Nanobody substitutions at the surface of a Desulfuromonadia peptidyl-prolyl cis-trans isomerase

The surface covered by this nanobody consists of neighboring β-strands, an adjoining acidic loop and a glutamate in a helix. It belongs to a peptidyl-prolyl cis-trans isomerase from Desulfuromonadia. All structures and outcomes described here are computed, and none is measured.

Target sequence: MATARMGDTINICYIGTLDDGTIFHSTETEGPLTVTLGSGELFPALEAAIVGMRPTETKNIFLCPAEAYGVRLKENIIQVARGCFPAEKQITPGQKLSIEFAGGASRVMMVTEVTDEAVTLDGNHPLAGCNLTFALRLDLIQ

Starting nanobody sequence: DVQLQASGGGSVQAGGSLRLSCVASQNISDFLWVGWYRQVPGSQRERVALIRGGSTNYAGSVEGRFTISRDNAKNSIYLQMNNLKPEDSAVYYCRASRFRSYWGQGTQVTVSS

Structure prediction before any mutation:
């Protein structure tokens, strides 16, 4: 009869997938995840979908980008002149680079395109713009 | 526990066809994802073809040549493999998953030039 409520500490198992079936996270390798609902450990929409579940119940929970890692933003994609990098450095699409900006801030960005003139870098979260599906079982409520 | 029994592998000349089958011990409609992976020695298993609901997803290397299907009444998942290439040689594993994954034992496909 007990169901999950905000404030409860719960054990959950899940496999998280993208729309093409790519697994972005799974509890299979490290075992069930223990979380407290309302603690900020889970996406708010994921927590809302878990509220009301009984132990051993399963659910497929859908999150759009806005409910997950956010939409992709064009302002997080920049081009940097090739000459800003050492001439001998091999730079290829898919590579992650730590980029230092004016003021000393650094960000890790993904190389998406390389030409003789420029390197295109993407600072969006790797899963920005992705729908996420959590195939989830609530194992128990502590 | 869920058991998956894969079959249908074998040896075939390039350009030939094979049909893989996988029978599950419970309703395959209970799973979010069902489908096929393959593995050559020394490599990670790679996605070949998956079904989710009414949607299918194929690896680019097999699209247009392979067709995945399922028959919920027979608890079976099929992979029709046409125009086979030596690069398709691998052990093929069926998989069914929801909050955890279940794997078949694998079936060898060998494609000769």
């Amino acid at each position: 009869m007990a169901t999950a409520r905000m404030g409860d500490t719960i054990n959950i198992c899940y496999i998280g997938t993208l729309d093409d079936g790519t697994i972005f996270h799974s509890t299979e390798t490290e075992g069930p995840l223990t979380v407290t609902l309302g603690s900020g450990e889970l996406f708010p929409a994921l927590e809302a979908a878990i509220v009301g579940m009984r132990p051993t119940e399963t659910k497929n929970i859908f999150l759009c980008p806005a409910e997950a890692y956010g939409v992709r933003l064009k302002e997080n994609i920049i081009q940097v002149a090739r000459g800003c990098f050492p001439a001998e450095k091999q730079i290829t699409p898919g590579q992650k680079l730590s980029i230092e900006f004016a003021g000393g801030a650094s960000r890790v960005m993904m190389v998406t395109e390389v030409t003789d003139e420029a390197v295109t870098l993407d600072g969006n979260h790797p899963l920005a713009g992705c729908n996420l599906t959590f195939a989830l079982r609530l194992d128990l409520i502590q | 526990d869920v058991q998956l029994q894969a079959s249908g592998g074998g040896s075939v000349q390039a350009g030939g066809s094979l049909r893989l089958s996988c029978v599950a011990s419970q309703n395959i409609s209970d799973f979010l994802w069902v489908g096929w992976y393959r593995q050559v020695p020394g490599s990670q298993r790679e996605r070949v073809a998956l079904i989710r609901g009414g949607s299918t997803n194929y690896a680019g290397s097999v699209e247009g040549r392979f067709t995945i299907s399922r028959d919920n009444a027979k608890n079976s998942i099929y992979l029709q493999m046409n125009n086979l290439k030596p690069e398709d040689s691998a052990v093929y594993y069926c998989r069914a998953s929801r909050f955890r994954s279940y794997w078949g034992q694998g079936t060898q496909v060998t494609v000769s030039s």

Numbering is sequential along each chain and follows no antibody scheme. Each variant is built from and compared with the reference, the best design up to that point, which is initially the starting nanobody.

Phe99Met replaces a ring in the binder's CDR3 loop that rests against target Cys13, Thr58, Leu136 and Arg137. The substitution makes predicted binding much weaker, and no reliable bound arrangement emerges. Methionine is also hydrophobic, so these strands probably need the broad, rigid face of the ring. Phe99 stays.

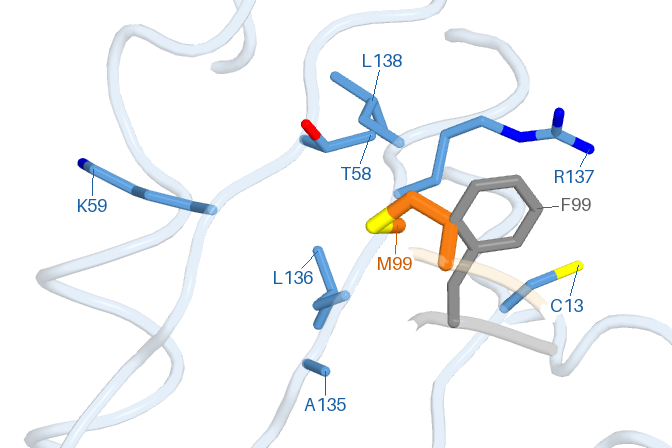
Phe99Met overlaid on the reference pose near target Cys13, Thr58, Leu136 and Arg137, with the old side chain gray, the new one orange and target residues blue. The close-ups each come from a single predicted structure, whose polar contacts are dashed; the text counts only contacts that most of the models share.

Leu50Phe and Arg100His are introduced together. Binder Leu50, in CDR2, grazes target Asp20 and Gly21, while Arg100, in CDR3, lies against target Glu28. The predicted effect is strongly unfavorable, and the pair is dropped. The nanobody cannot be placed with confidence. Crowding of the target loop and loss of positive charge beside Glu28 are both plausible causes, which this variant cannot separate.

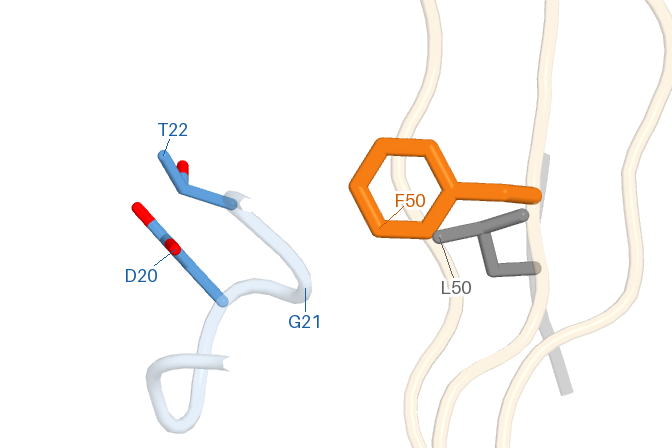
Leu50Phe beside target Asp20, Gly21 and Thr22.

Asn57Arg changes a CDR2 residue that contacts target Asp20, and the accompanying Arg100Trp replaces the arginine next to target Glu28. Modelled binding by this variant falls far short of that of the reference, which is retained. No dependable complex is available to inspect. Either larger side chain may fit poorly, and tryptophan also offers no charge to complement the glutamate.

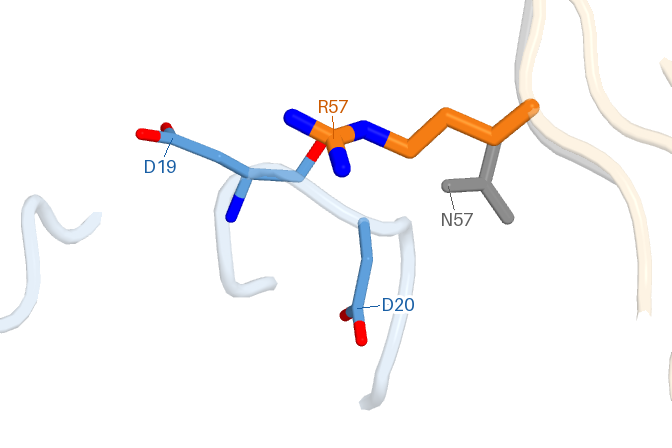
Asn57Arg overlaid on the reference pose, with target Asp19 and Asp20.

Ser55Ala is paired with Arg98Asn. Binder Ser55, in CDR2, has no persistent contact with the target, whereas Arg98, in CDR3, leans on target Thr58. With both substitutions, the modelled complex seems more tightly bound, and this variant becomes the reference. Ala55 remains out of steady contact, and Asn98 only brushes target Ile15 and Ala135. Elsewhere, binder Arg52 gains a salt bridge to target Asp19. A small adjustment of the interface may underlie the improvement, but neither substitution can be credited individually.

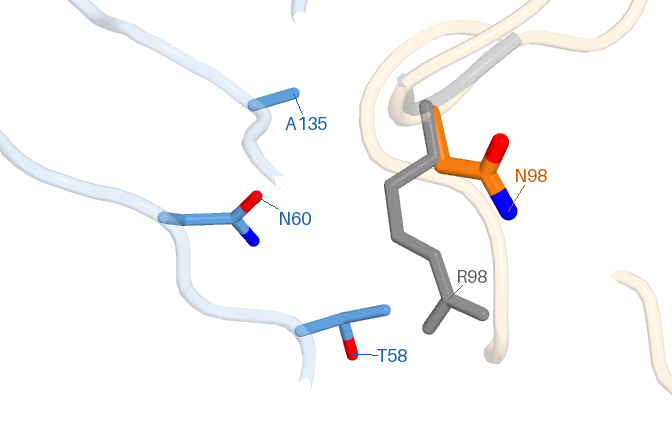
Arg98Asn with target Thr58, Asn60 and Ala135.

Ser97Val alters a CDR3 serine in light contact with target Ile15. It is expected to weaken the complex and is not kept. Val97 sits more fully against Ile15, and binder Leu32 settles onto target Thr133 and Ala135, but binder Ser101 loses a hydrogen bond to target Glu28. The branched side chain may shift CDR3, giving up a polar interaction worth more than the added packing.

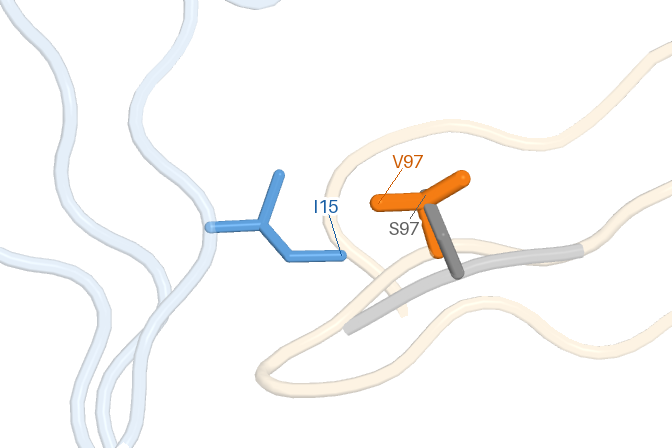
Ser97Val next to target Ile15.

Arg100Glu reverses the charge of the binder residue lying against target Glu28. The computed effect is highly unfavorable, with no well-defined binding mode, so Arg100 stays. Repulsion between carboxylates is a likely contributor. A preference for positive charge here would also fit the earlier histidine and tryptophan variants, although each carries a second substitution.

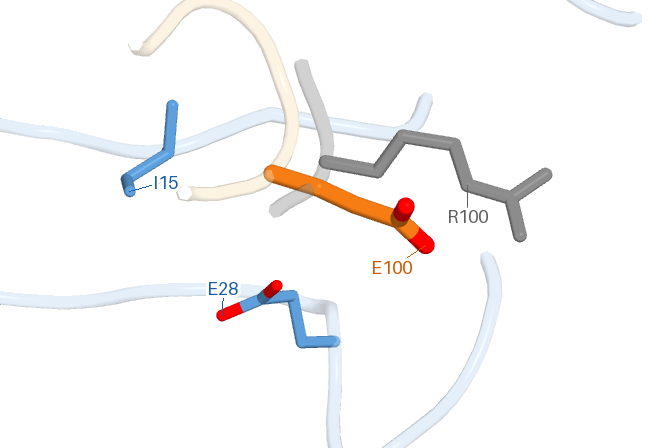
Arg100Glu with target Ile15 and Glu28.

Leu32Val shortens a CDR1 side chain that skims target Thr17, Asn60, Thr133 and Ala135. Predicted binding trails that of the reference, and leucine is retained. Val32 actually makes firmer contact with Asn60 and Ala135, so the contacts do not readily explain the loss.

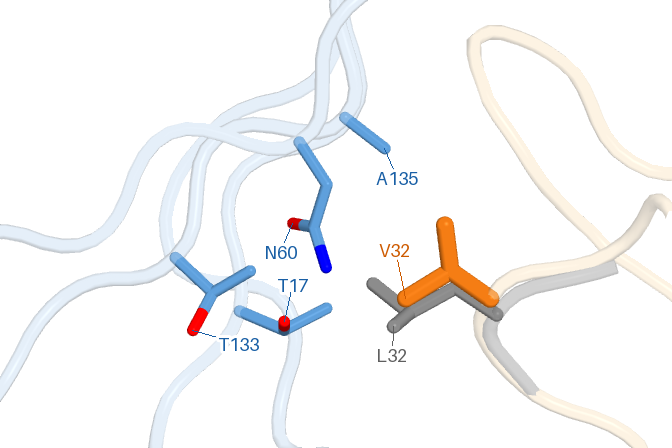
Leu32Val among target Thr17, Asn60, Thr133 and Ala135.

Leu32Pro changes the same lightly engaged leucine, while Ser101Ile replaces a CDR3 serine that hydrogen-bonds to target Glu28 through both backbone and side chain. With this pair, the predicted complex seems far more loosely bound, and neither is adopted. The nanobody's placement becomes uncertain. Isoleucine lacks the serine hydroxyl and proline restricts the CDR1 backbone, so either could be responsible.

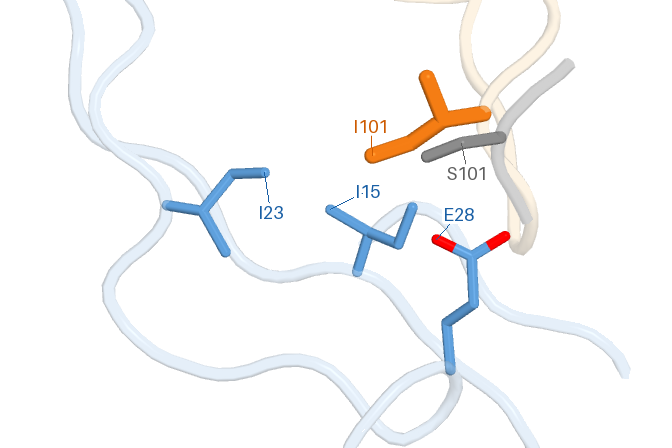
Ser101Ile with target Ile15, Ile23 and Glu28.

Gly53Glu adds an acidic side chain at a CDR2 position that makes no lasting target contact. It is expected to strengthen the complex and is carried into the new reference. Glu53 does not steadily engage the target either, but other binder residues gain packing: Leu32 against target Ala135, Trp33 against target Asp19, and Leu50 against target Gly21. Binder Arg52 meanwhile loses its salt bridge to target Asp19 and its hydrogen bond to target Thr133. The benefit appears indirect, perhaps because replacing a flexible glycine changes how CDR2 sits.

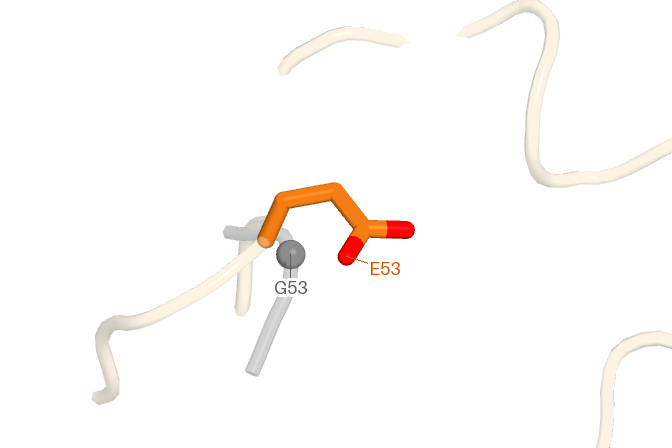
Gly53Glu, with no target residue near enough to be drawn.

Ile28Leu exchanges isomeric side chains at a CDR1 position with no sustained target contact. It makes essentially no difference to predicted binding, and the reference stands. Binder Leu28 likewise stays clear of the interface, which probably explains why the conservative exchange is tolerated.

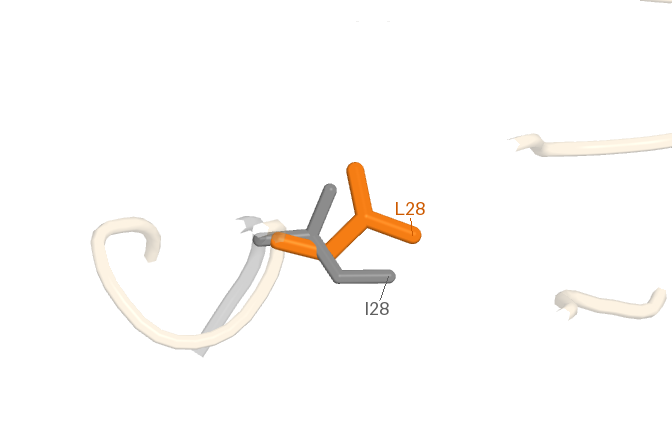
Ile28Leu, with no target residue within drawing range.

Leu50Pro and Phe99Ala alter the binder leucine now resting on target Gly21 and the ring that covers target Cys13, Thr58, Leu136 and Arg137. The combination is predicted to be very unfavorable and is discarded. No credible bound geometry results. Loss of the ring could be sufficient, given the Phe99Met result, but proline may also distort the backbone at the start of CDR2.

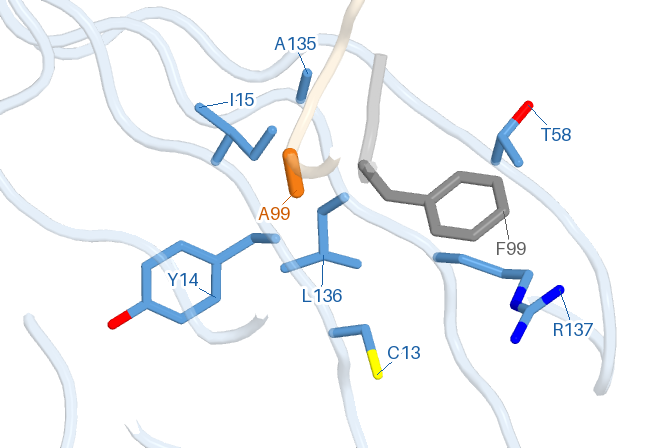
Phe99Ala overlaid on the reference pose, near target Cys13, Thr58, Leu136 and Arg137.

Trp33Asn replaces a CDR1 tryptophan that hydrogen-bonds to target Thr17 and lies across Thr17, Asp19, Asp20 and Gly21. Computed binding lags far behind that of the reference, so Trp33 stays. The variant has no trustworthy position on the target. Asparagine can donate hydrogen bonds, but it probably lacks the reach and flat surface with which the indole spans strand and loop.

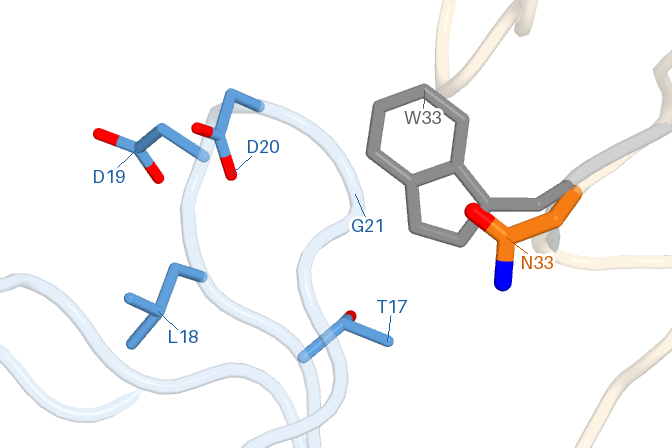
Trp33Asn overlaid on the reference pose, with target Thr17 through Gly21.

Arg95Tyr and Asn98Asp change lightly engaged CDR3 residues, the former grazing target Ile15 and Ile23 and the latter target Ile15 and Ala135. With both, the modelled complex seems about as tightly bound, and the reference is unchanged. Tyr95 brushes only Ile23, and Asp98 keeps the marginal contacts of asparagine. Binder Arg100 no longer rests against target Glu28, suggesting that close packing there is dispensable, although opposing effects could be cancelling out.

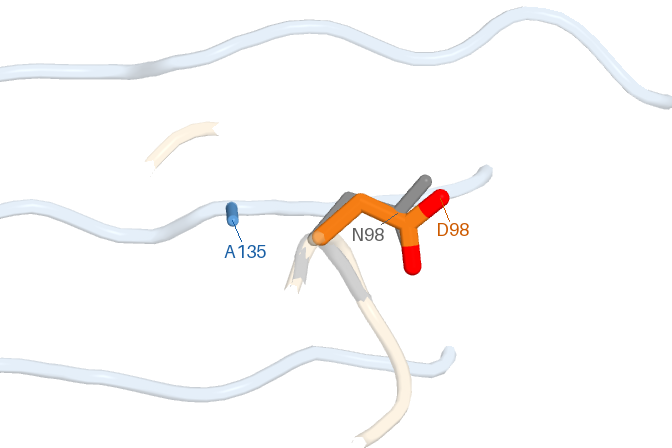
Asn98Asp beside target Ala135.

Phe99Leu puts a branched aliphatic group in place of the binder ring seated on target Cys13, Thr58, Leu136 and Arg137. It is expected to weaken the complex greatly and is not retained. As with methionine, no reliable binding mode appears, which supports the inference that hydrophobicity cannot make up for the size and flatness of phenylalanine.

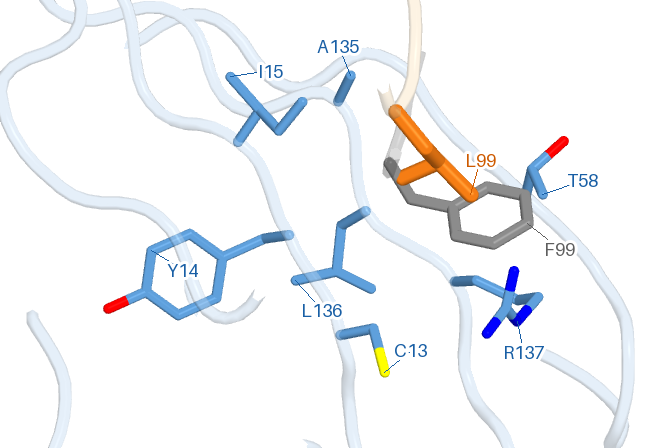
Phe99Leu with target Cys13, Thr58, Leu136, Arg137 and their neighbors.

Asn57Ser shortens the binder residue touching target Asp20, and Phe99Gly removes the whole side chain from the strand patch around target Cys13 and Leu136. Together they make predicted binding much weaker, and the reference is kept. The bound arrangement is unresolved. The missing ring is the likelier cause, in line with the other variants at position 99, but the effect of Ser57 is not isolated.

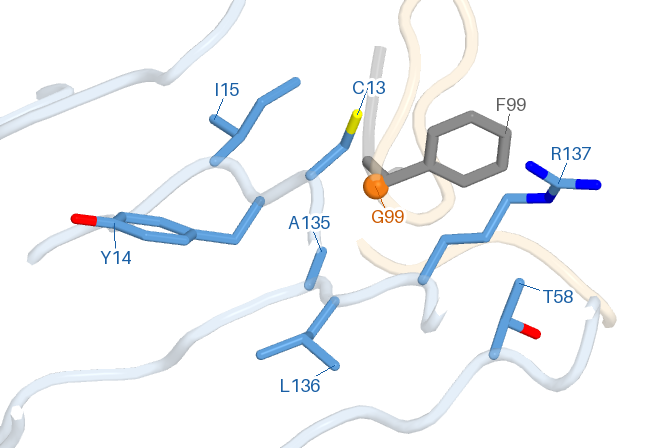
Phe99Gly with target Cys13, Thr58, Leu136, Arg137 and nearby residues.

The best design overall carries Gly53Glu, Ser55Ala and Arg98Asn. It is predicted to bind far better than the starting nanobody, and its interface is modelled with confidence.

Final nanobody sequence: DVQLQASGGGSVQAGGSLRLSCVASQNISDFLWVGWYRQVPGSQRERVALIREGATNYAGSVEGRFTISRDNAKNSIYLQMNNLKPEDSAVYYCRASNFRSYWGQGTQVTVSS

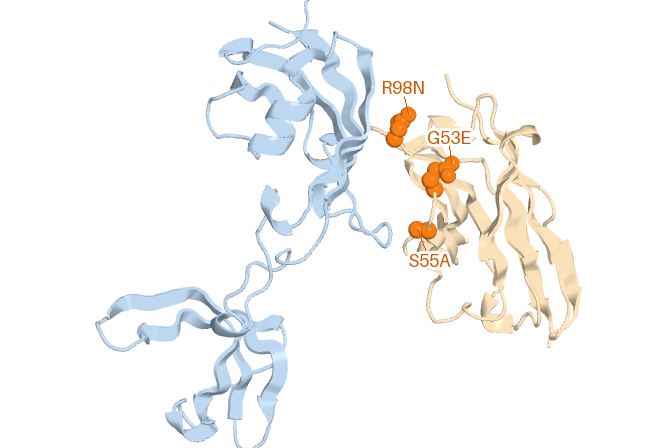
The whole final complex, with the target pale blue, the binder pale orange and the side chains that differ from the start as orange spheres.

Against this target, the predictions most clearly favor large aromatic side chains at binder positions 33 and 99. Trp33 hydrogen-bonds to target Thr17 and covers the loop from Asp19 to Gly21, while Phe99 lies on target Cys13, Thr58, Leu136 and Arg137. Near target Glu28, they favor a positive residue at binder position 100 and, less directly, a small hydrogen-bonding serine at 101. Around these, binder Leu32 meets target Thr133 and Ala135, Leu50 meets target Gly21, and Asn57 meets target Asp20, whose backbone also hydrogen-bonds to framework Arg47.

The predicted gains come from positions with little direct contact in the final complex: glutamate at 53, and alanine at 55 together with asparagine at 98. The predictions argue against smaller or nonaromatic replacements for Trp33 and Phe99, an acidic residue at 100, and valine at 32 or 97, where closer local packing accompanies weaker modelled binding.